Scientist: What is the target?

Colleague: It is CheW from a Rhodanobacteraceae bacterium, an adaptor protein in bacterial chemotaxis. The site is a patch of strands and loops where hydrophobic side chains lie between charged ones.

Scientist: Here is the target sequence: MSAVEALPREIRGVMLPVTGGRVLVPNTTMAEVITYARPAPVEGAPAWLLGRLGWRGWGLPVLAFSVLSGVTAAESTENARVAILKALGGHARLPYLGVLTQGFPRLTLIAEDTLLADDAAEGDTPVGVRERVRVHADPAWIPDLAAVERMVLDALPAVA

And here is the starting design, a 63-residue minibinder: GIKVEIKDGKDQSFSSDNKQVFVKVKGDKVTFKIIDKKNPGEITILTIPKKIAEAVVEFILLQ

Modelled complex:
Amino acid sequence: MSAVEALPREIRGVMLPVTGGRVLVPNTTMAEVITYARPAPVEGAPAWLLGRLGWRGWGLPVLAFSVLSGVTAAESTENARVAILKALGGHARLPYLGVLTQGFPRLTLIAEDTLLADDAAEGDTPVGVRERVRVHADPAWIPDLAAVERMVLDALPAVA
Amino acid sequence: GIKVEIKDGKDQSFSSDNKQVFVKVKGDKVTFKIIDKKNPGEITILTIPKKIAEAVVEFILLQ
């Protein structure tokens, strides 16, 4: 019987389409995907922090990853979604964060020989990016989620 | 936010609440043996390029 070998245990990720690329996050970090609604602006926030959006009793900070990383100056919000991620750092001020997406996030299965280094990538690794990879030949960024969370916390006002 | 470092010539393991990852470096590739602590009979073997291995272990440990 080879059921174990015939049923491979792939690593599950979710591909978040963003302007200029794709962000690959672990499946277990995904909480929900919602239709984009305009967040309330945060005074003095950098351009990549779009604001706070009410979600399940939280003031969800919503970010544009491609702007945060310096890949583009802005992302379109037309027909956009918000991928709501569970934050990693256990900070009481930041249990969840939202990432603006340019379409539906998609489940991505990572198996042997499907995940490669992106040898064609040029220049320095963008801000907020841990690694540049290819998944099924498609370029993707594995984000530095801890660094992104710190950037969001630093951009939010202190507790009022 | 776990940051891992994979060193040549050493068998290593990394752990989170849900996963145990054993790491073996062979040339320019790394083989991972991934054990789901909630289902220890479920073992995944994954071989990936060495130069991205640290990011991939970190990704796995978040599962």
């Amino acid at each position: 019987m080879s059921a174990v070998e015939a049923l491979p245990r792939e690593i599950r990720g979710v591909m978040l389409p963003v302007t200029g690329g794709r962000v690959l996050v672990p499946n277990t970090t995904m909480a929900e995907v919602i239709t984009y609604a305009r967040p309330a602006p945060v005074e003095g926030a950098p351009a990549w922090l779009l604001g706070r959006l009410g979600w399940r009793g939280w003031g969800l900070p919503v970010l544009a990853f491609s702007v945060l990383s310096g890949v583009t100056a802005a992302e379109s919000t037309e027909n956009a979604r918000v991928a709501i991620l569970k934050a990693l750092g256990g900070h009481a001020r930041l249990p969840y964060l939202g990432v603006l997406t340019q379409g539906f996030p998609r489940l991505t299965l990572i198996a042997e020989d499907t995940l490669l280094a992106d040898d064609a990538a040029e220049g320095d690794t963008p801000v907020g990016v841990r690694e540049r990879v290819r998944v099924h030949a498609d370029p993707a960024w594995i984000p530095d989620l801890a660094a992104v969370e710190r950037m969001v916390l630093d951009a939010l006002p202190a507790v009022a | 936010g776990i940051k891992v470092e994979i060193k040549d010539g050493k068998d290593q393991s990394f752990s989170s609440d849900n996963k145990q990852v054993f790491v073996k470096v062979k040339g320019d590739k790394v083989t991972f043996k991934i054990i789901d602590k909630k289902n220890p009979g479920e073992i995944t073997i994954l071989t990936i390029p060495k130069k991205i291995a640290e990011a991939v272990v970190e990704f796995i440990l978040l599962q």

How do they meet?

Colleague: The binder's helix lies across target I11, P26, L115 and V133 and reaches R130, while its fourth strand runs past target R9 and E112. Plausible as they may be, all these structures and binding effects are computed, not measured. Each step makes substitutions in the parent, the best design so far.

Scientist: Does E42D/I60V impair binding?

Colleague: No, predicted binding is left intact, and the parent stays. Binder position 42, on the fourth strand, makes no lasting contact with either acid. In the helix, the smaller V60 still rests against target I11, as the isoleucine does.

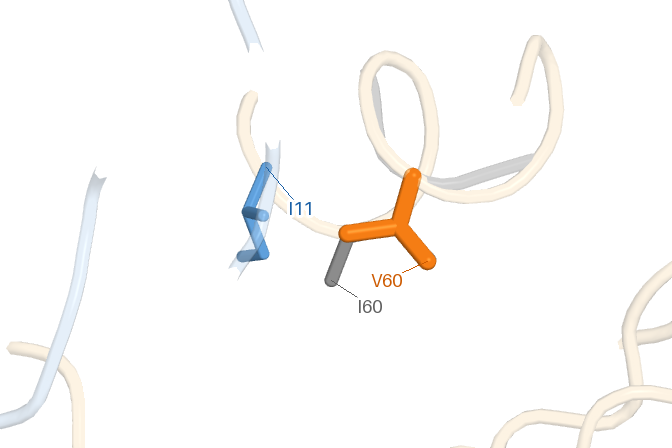
Close-up of I60V with target I11; in the close-ups the old side chain is gray, the new one orange and target residues blue. Dashes in these pictures mark polar contacts in a single prediction; some don't hold up in repeat predictions, and the text doesn't count them.

Scientist: Is binding preserved, improved or reduced following L62N?

Colleague: Reduced, in the prediction. At the end of the helix, L62 leans on target P26 and L88. Asparagine keeps the L88 contact and a backbone hydrogen bond to target T28, but loses P26. A polar amide may be poorly suited to these nonpolar neighbors.

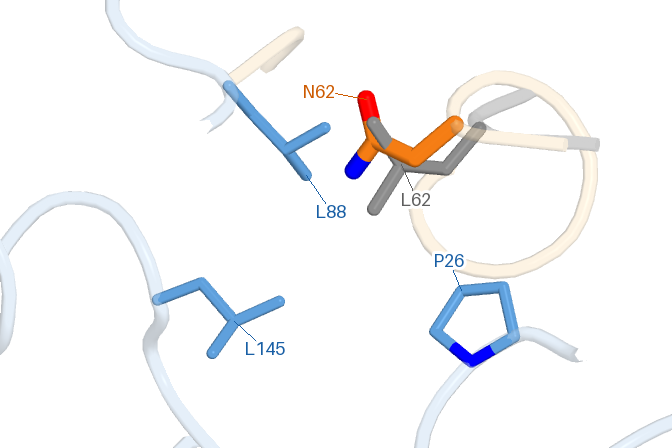
Close-up of L62N with target P26, L88 and L145.

Scientist: Is it true that the E54Y variant binds more poorly than the parent?

Colleague: Yes, it is predicted to bind far more poorly. E54, on the helix, forms a salt bridge with target R130. Tyrosine lies against that arginine and hydrogen-bonds to its backbone and to target E131, but these neutral contacts apparently cannot replace the negative charge.

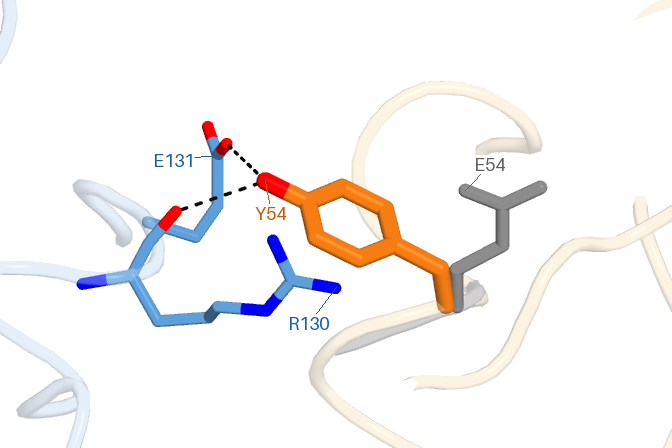
Close-up of E54Y with target R130 and E131.

Scientist: Does E58Q weaken binding?

Colleague: Yes, the predicted loss is large. E58, a helical turn along, also pairs with target R130, whereas the similarly sized but uncharged glutamine only rests against it. The salt bridges from binder E54 to R130 and binder K3 to target D144 vanish too, suggesting that E58 steadies a wider charged network.

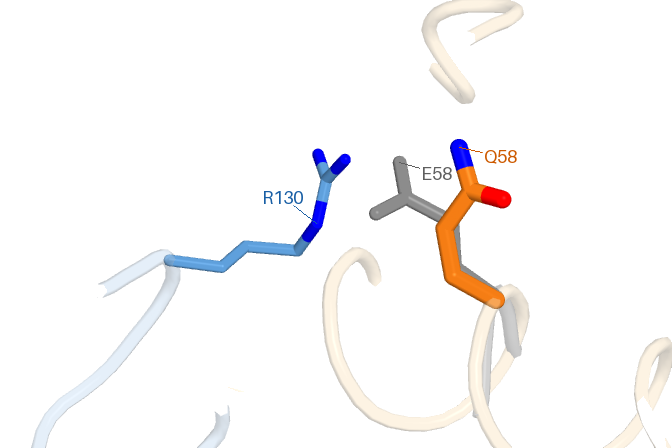
Close-up of E58Q with target R130.

Scientist: Is binding kept, strengthened or weakened by E42H/Q63N?

Colleague: Kept, by the prediction, so the parent stands. H42 picks up a contact with target R9. At the binder's C-terminus, asparagine retains glutamine's hydrogen bond to the backbone of target R12 and also meets P26. Together these additions bring no clear benefit.

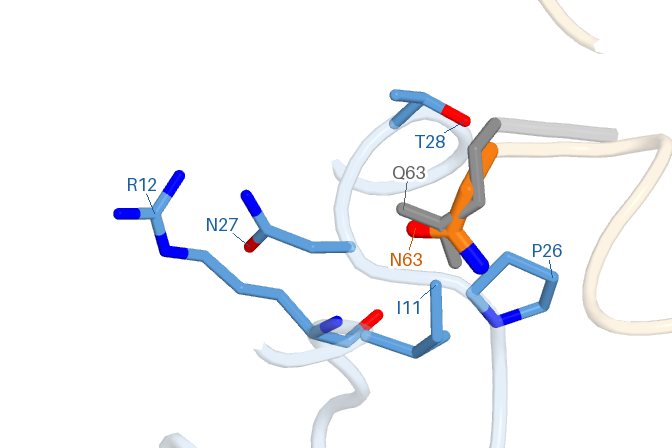
Close-up of Q63N with target I11, R12, P26, N27 and T28.

Scientist: Would I be right that I52M binds less well than the parent?

Colleague: Yes, far less well in the model. I52, early in the helix, nestles among target L115, L116, A117, E131 and V133. Methionine reaches the same residues, and only binder K51's contact with target A117 disappears, so the contacts hardly explain the drop. Perhaps the pocket prefers a compact, branched side chain to a long, flexible one.

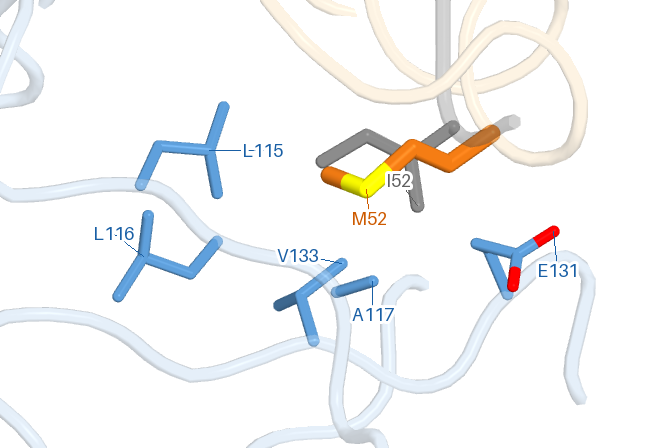
Close-up of I52M with target L115, L116, A117, E131 and V133.

Scientist: Does F59V impair binding?

Colleague: No, computed binding holds, and the parent remains. The helix's F59 spreads over target I11, G13, L24, V25, P26 and I110, while valine meets target I142, P143 and L145 instead. The salt bridges of binder K3 and E54 go, but the fourth strand gains contacts with target I11, I110 and E112, which may compensate.

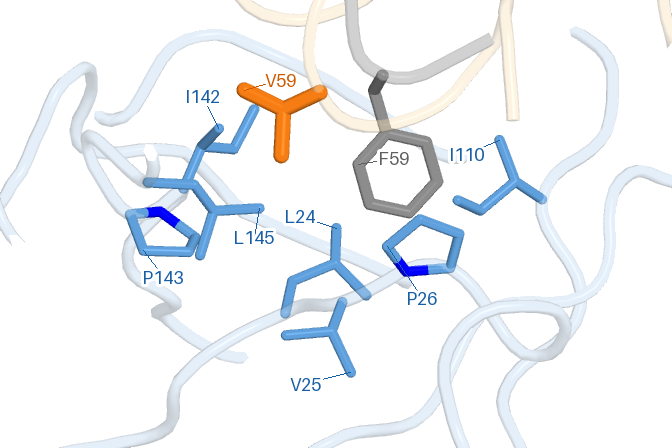
Close-up of F59V with target L24, V25, P26, I110, I142, P143 and L145.

Scientist: Is binding preserved, improved or reduced with K3R/I48V?

Colleague: Improved, the prediction says, and this becomes the parent. Near the N-terminus, R3 keeps lysine's salt bridge with target D144 and now lies against target R130. Despite their like charges, flat arginine groups can stack. Strand position 48 only grazes target L115 before and after. Neither substitution appears alone, so the credit stays with the pair.

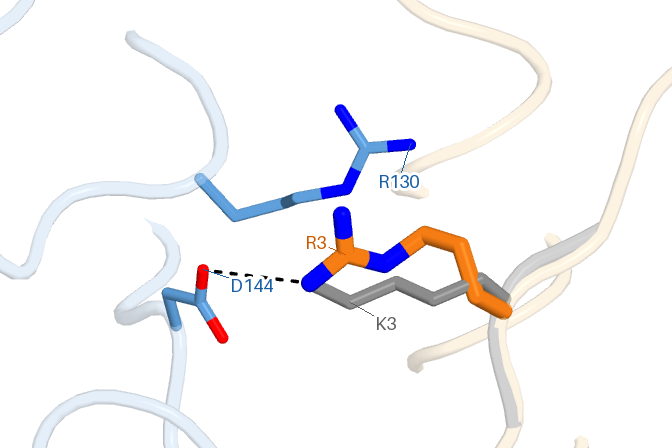
Close-up of K3R with target R130 and D144.

Scientist: Is it true that I52F binds more poorly than this parent?

Colleague: Yes, predicted binding is far poorer. Isoleucine fits against target L116, A117, E131 and V133, but with phenylalanine no reliable bound arrangement emerges. The ring is probably too bulky, so hydrophobicity alone seems insufficient here.

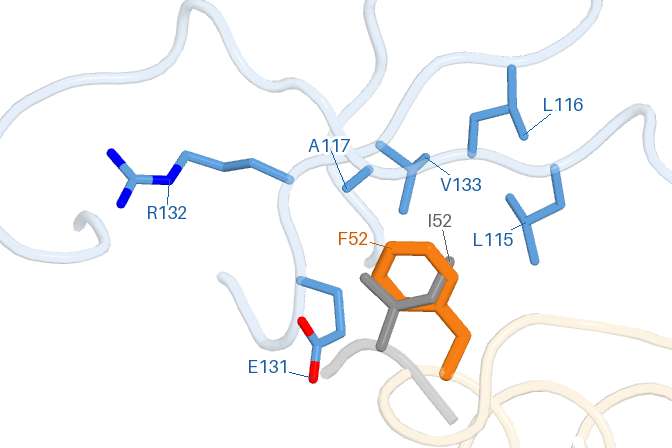
Close-up of I52F with target L115, L116, A117, E131, R132 and V133.

Scientist: Does E42K/I52D harm binding?

Colleague: Yes, severely in the prediction, and the binder cannot be placed with confidence. Lysine puts a positive charge where E42 now touches target R9. Aspartate puts a negative one in I52's largely nonpolar pocket, beside target E131. The other results at 52 make aspartate the likelier cause, though this step cannot separate them.

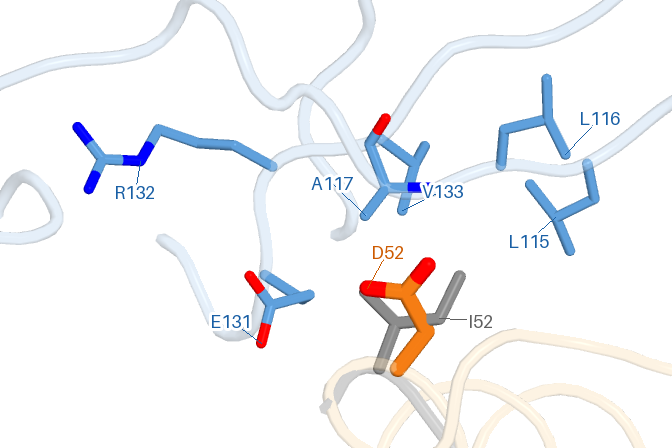
Close-up of I52D, with the variant laid onto the parent's pose, showing target L115, L116, A117, E131, R132 and V133.

Scientist: Does L62A leave binding unchanged, better or worse?

Colleague: About unchanged, as computed, and it is not adopted here. Alanine gives up leucine's close fit with target P26 and L88 and the backbone hydrogen bond to T28, merely brushing them. Those contacts seem dispensable, so asparagine's cost more likely comes from adding a polar group than from removing leucine.

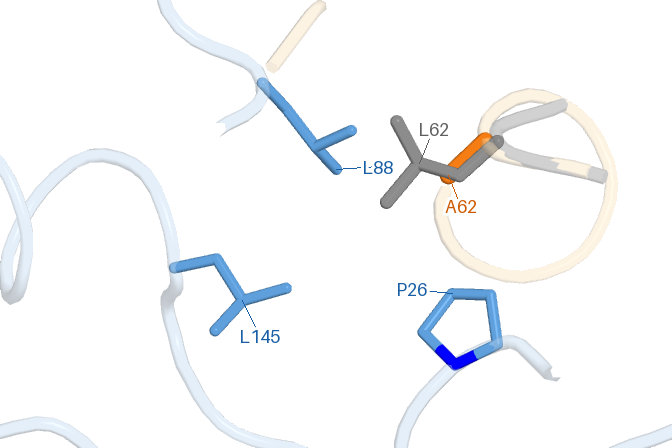
Close-up of L62A with target P26, L88 and L145.

Scientist: Is the T44I variant a poorer binder than the parent?

Colleague: No, predicted binding is comparable, and the parent is kept. On the fourth strand, threonine touches target R9, and isoleucine extends that to E10 and I11. Its branched shape suits a strand, but the broader contact gives no clear gain by itself.

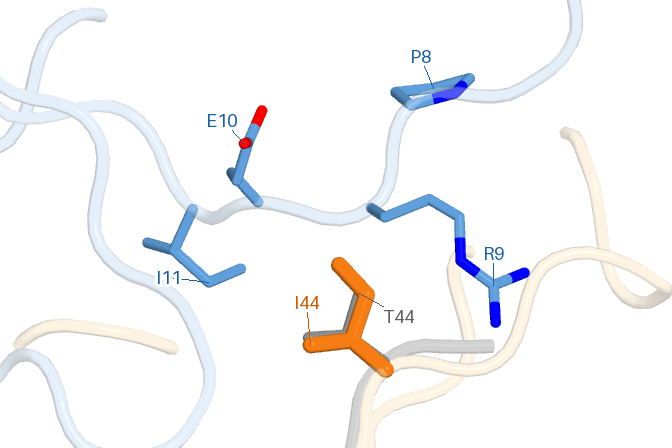
Close-up of T44I with target P8, R9, E10 and I11.

Scientist: Does E42D/A55S impair binding?

Colleague: Yes, modelled binding is impaired. D42 gains a salt bridge with target R9, and in the helix S55 adds hydrogen bonds to target R130 and E131, where alanine simply sits close. However, binder I52 loses target V133. Since E42D is tolerated alongside I60V, I suspect the serine, which may disturb the neighboring pocket, but that is an inference.

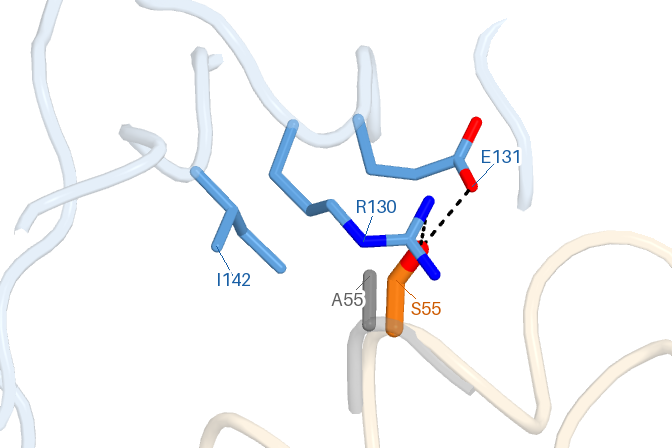
Close-up of A55S with target R130, E131 and I142.

Scientist: Is binding preserved, improved or reduced following E42T/A55V?

Colleague: Greatly reduced, in the prediction. T42 loses target R9, and V55 meets target R130 and I142 instead of R130 and E131. New contacts form elsewhere, but binder I34, I52 and V56 lose target I11, V133 and L115, respectively. Extra bulk at 55 may shift the helix, although valine's effect is not isolated.

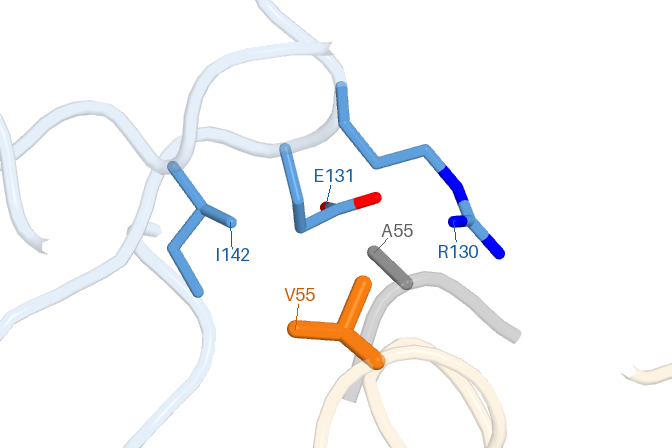
Close-up of A55V with target R130, E131 and I142.

Scientist: Is it true that F32E/T44I/L62A binds more poorly than the parent?

Colleague: No, it is predicted to bind more strongly and becomes the parent. Position 32, on the binder's third strand, has no stable target contact before or after. I44 again spans target R9 to I11, and A62 makes only glancing contact. Binder T47 gains a backbone-to-backbone hydrogen bond with target E112, while binder K51 loses target A117 and D119. T44I and L62A are each neutral alone, so the gain could come from F32E or the combination; the contacts do not settle it.

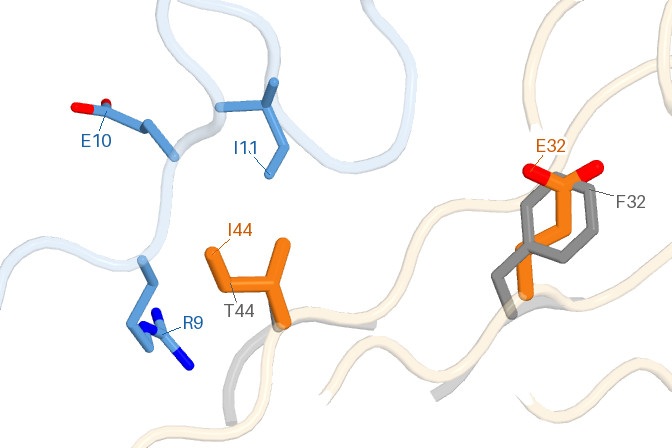
Close-up of T44I and F32E with target R9, E10 and I11.

Scientist: Does E42I weaken binding?

Colleague: No, predicted binding is much the same, and the parent stays. Glutamate skims target L7 and P8 here, and isoleucine skims R9. This position lies at the rim, where side-chain chemistry seems to matter little.

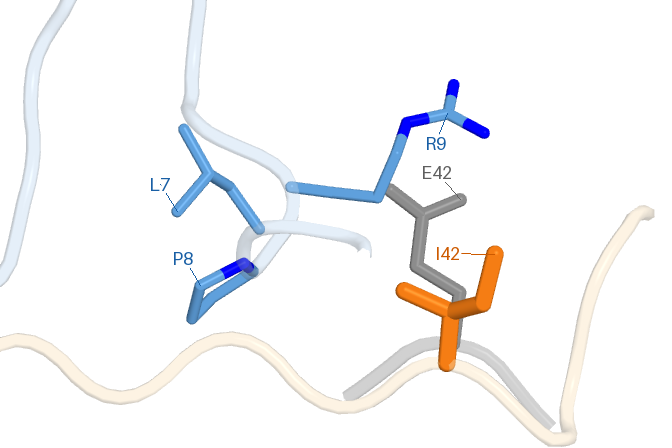
Close-up of E42I with target L7, P8 and R9.

Scientist: Is binding kept, strengthened or weakened by T47Q/I52Y/A62T?

Colleague: Greatly weakened, as computed, with no trustworthy placement of the binder. In the parent, T47 hydrogen-bonds to target E112, I52 fills its pocket, and A62 sits lightly by target P26. Tyrosine probably crowds the pocket, as phenylalanine seems to, but the other substitutions may contribute.

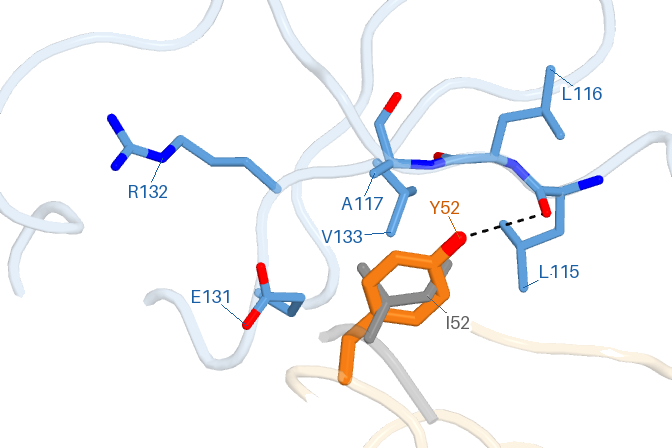
Close-up of I52Y with target L115, L116, A117, E131, R132 and V133.

Scientist: Would I be right that Q63F binds less well than the parent?

Colleague: No, predicted binding is stronger, and the substitution is carried forward. The terminal glutamine touches target P26 and hydrogen-bonds with R12 and T28. Phenylalanine gives up those bonds and lies against target I11, R12 and P26, probably covering their nonpolar surfaces better. Binder K51, F59 and I60 also gain contacts with target A117, I142 and I11, respectively.

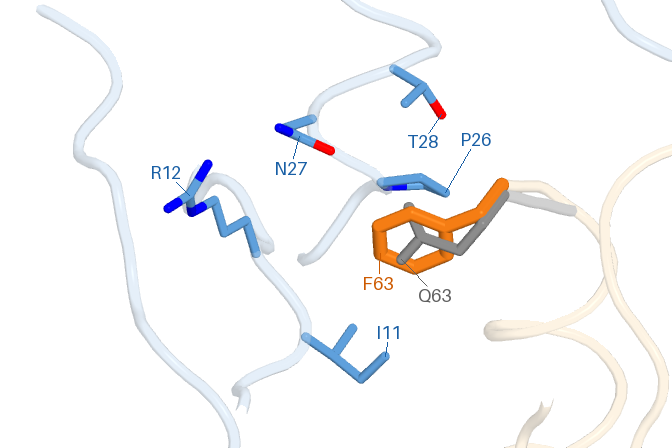
Close-up of Q63F with target I11, R12, P26, N27 and T28.

Scientist: Which design is best overall?

Colleague: That one, carrying K3R/F32E/T44I/I48V/L62A/Q63F. It has a confidently modelled interface and is predicted to bind far better than the start. Its sequence is: GIRVEIKDGKDQSFSSDNKQVFVKVKGDKVTEKIIDKKNPGEIIILTVPKKIAEAVVEFILAF

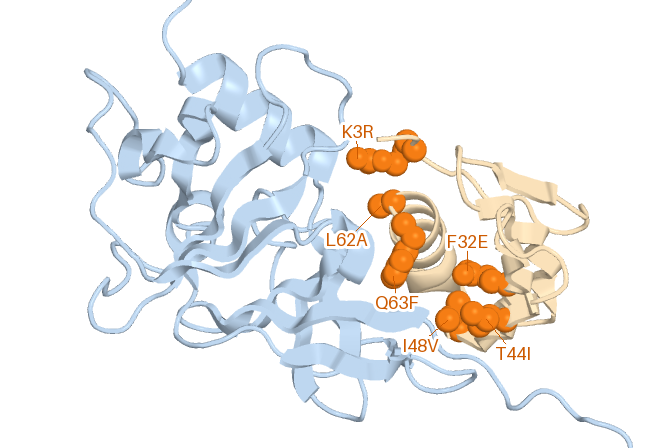
The whole final complex, with the target pale blue, the binder pale orange and side chains that differ from the start as orange spheres.

Scientist: So what does this target want from a binder?

Colleague: The predictions favor isoleucine at binder position 52, in the pocket by target L115 and V133, and glutamates at 54 and 58 facing target R130. Between them, they lean toward a small alanine at 55. They favor nonpolar cover for target I11 and P26, notably phenylalanine at 63, supported by binder I44, F59 and I60. The best design also pairs binder R3 with target D144 and binder T47 with target E112. Binder position 42 is permissive, 59 accepts valine, and 62 accepts alanine.

Avoid long, aromatic or charged replacements at 52, loss of the acids at 54 and 58, asparagine at 62, and probably polarity or bulk at 55. Here the predictions favor close fit and matched charge over simply adding hydrogen bonds.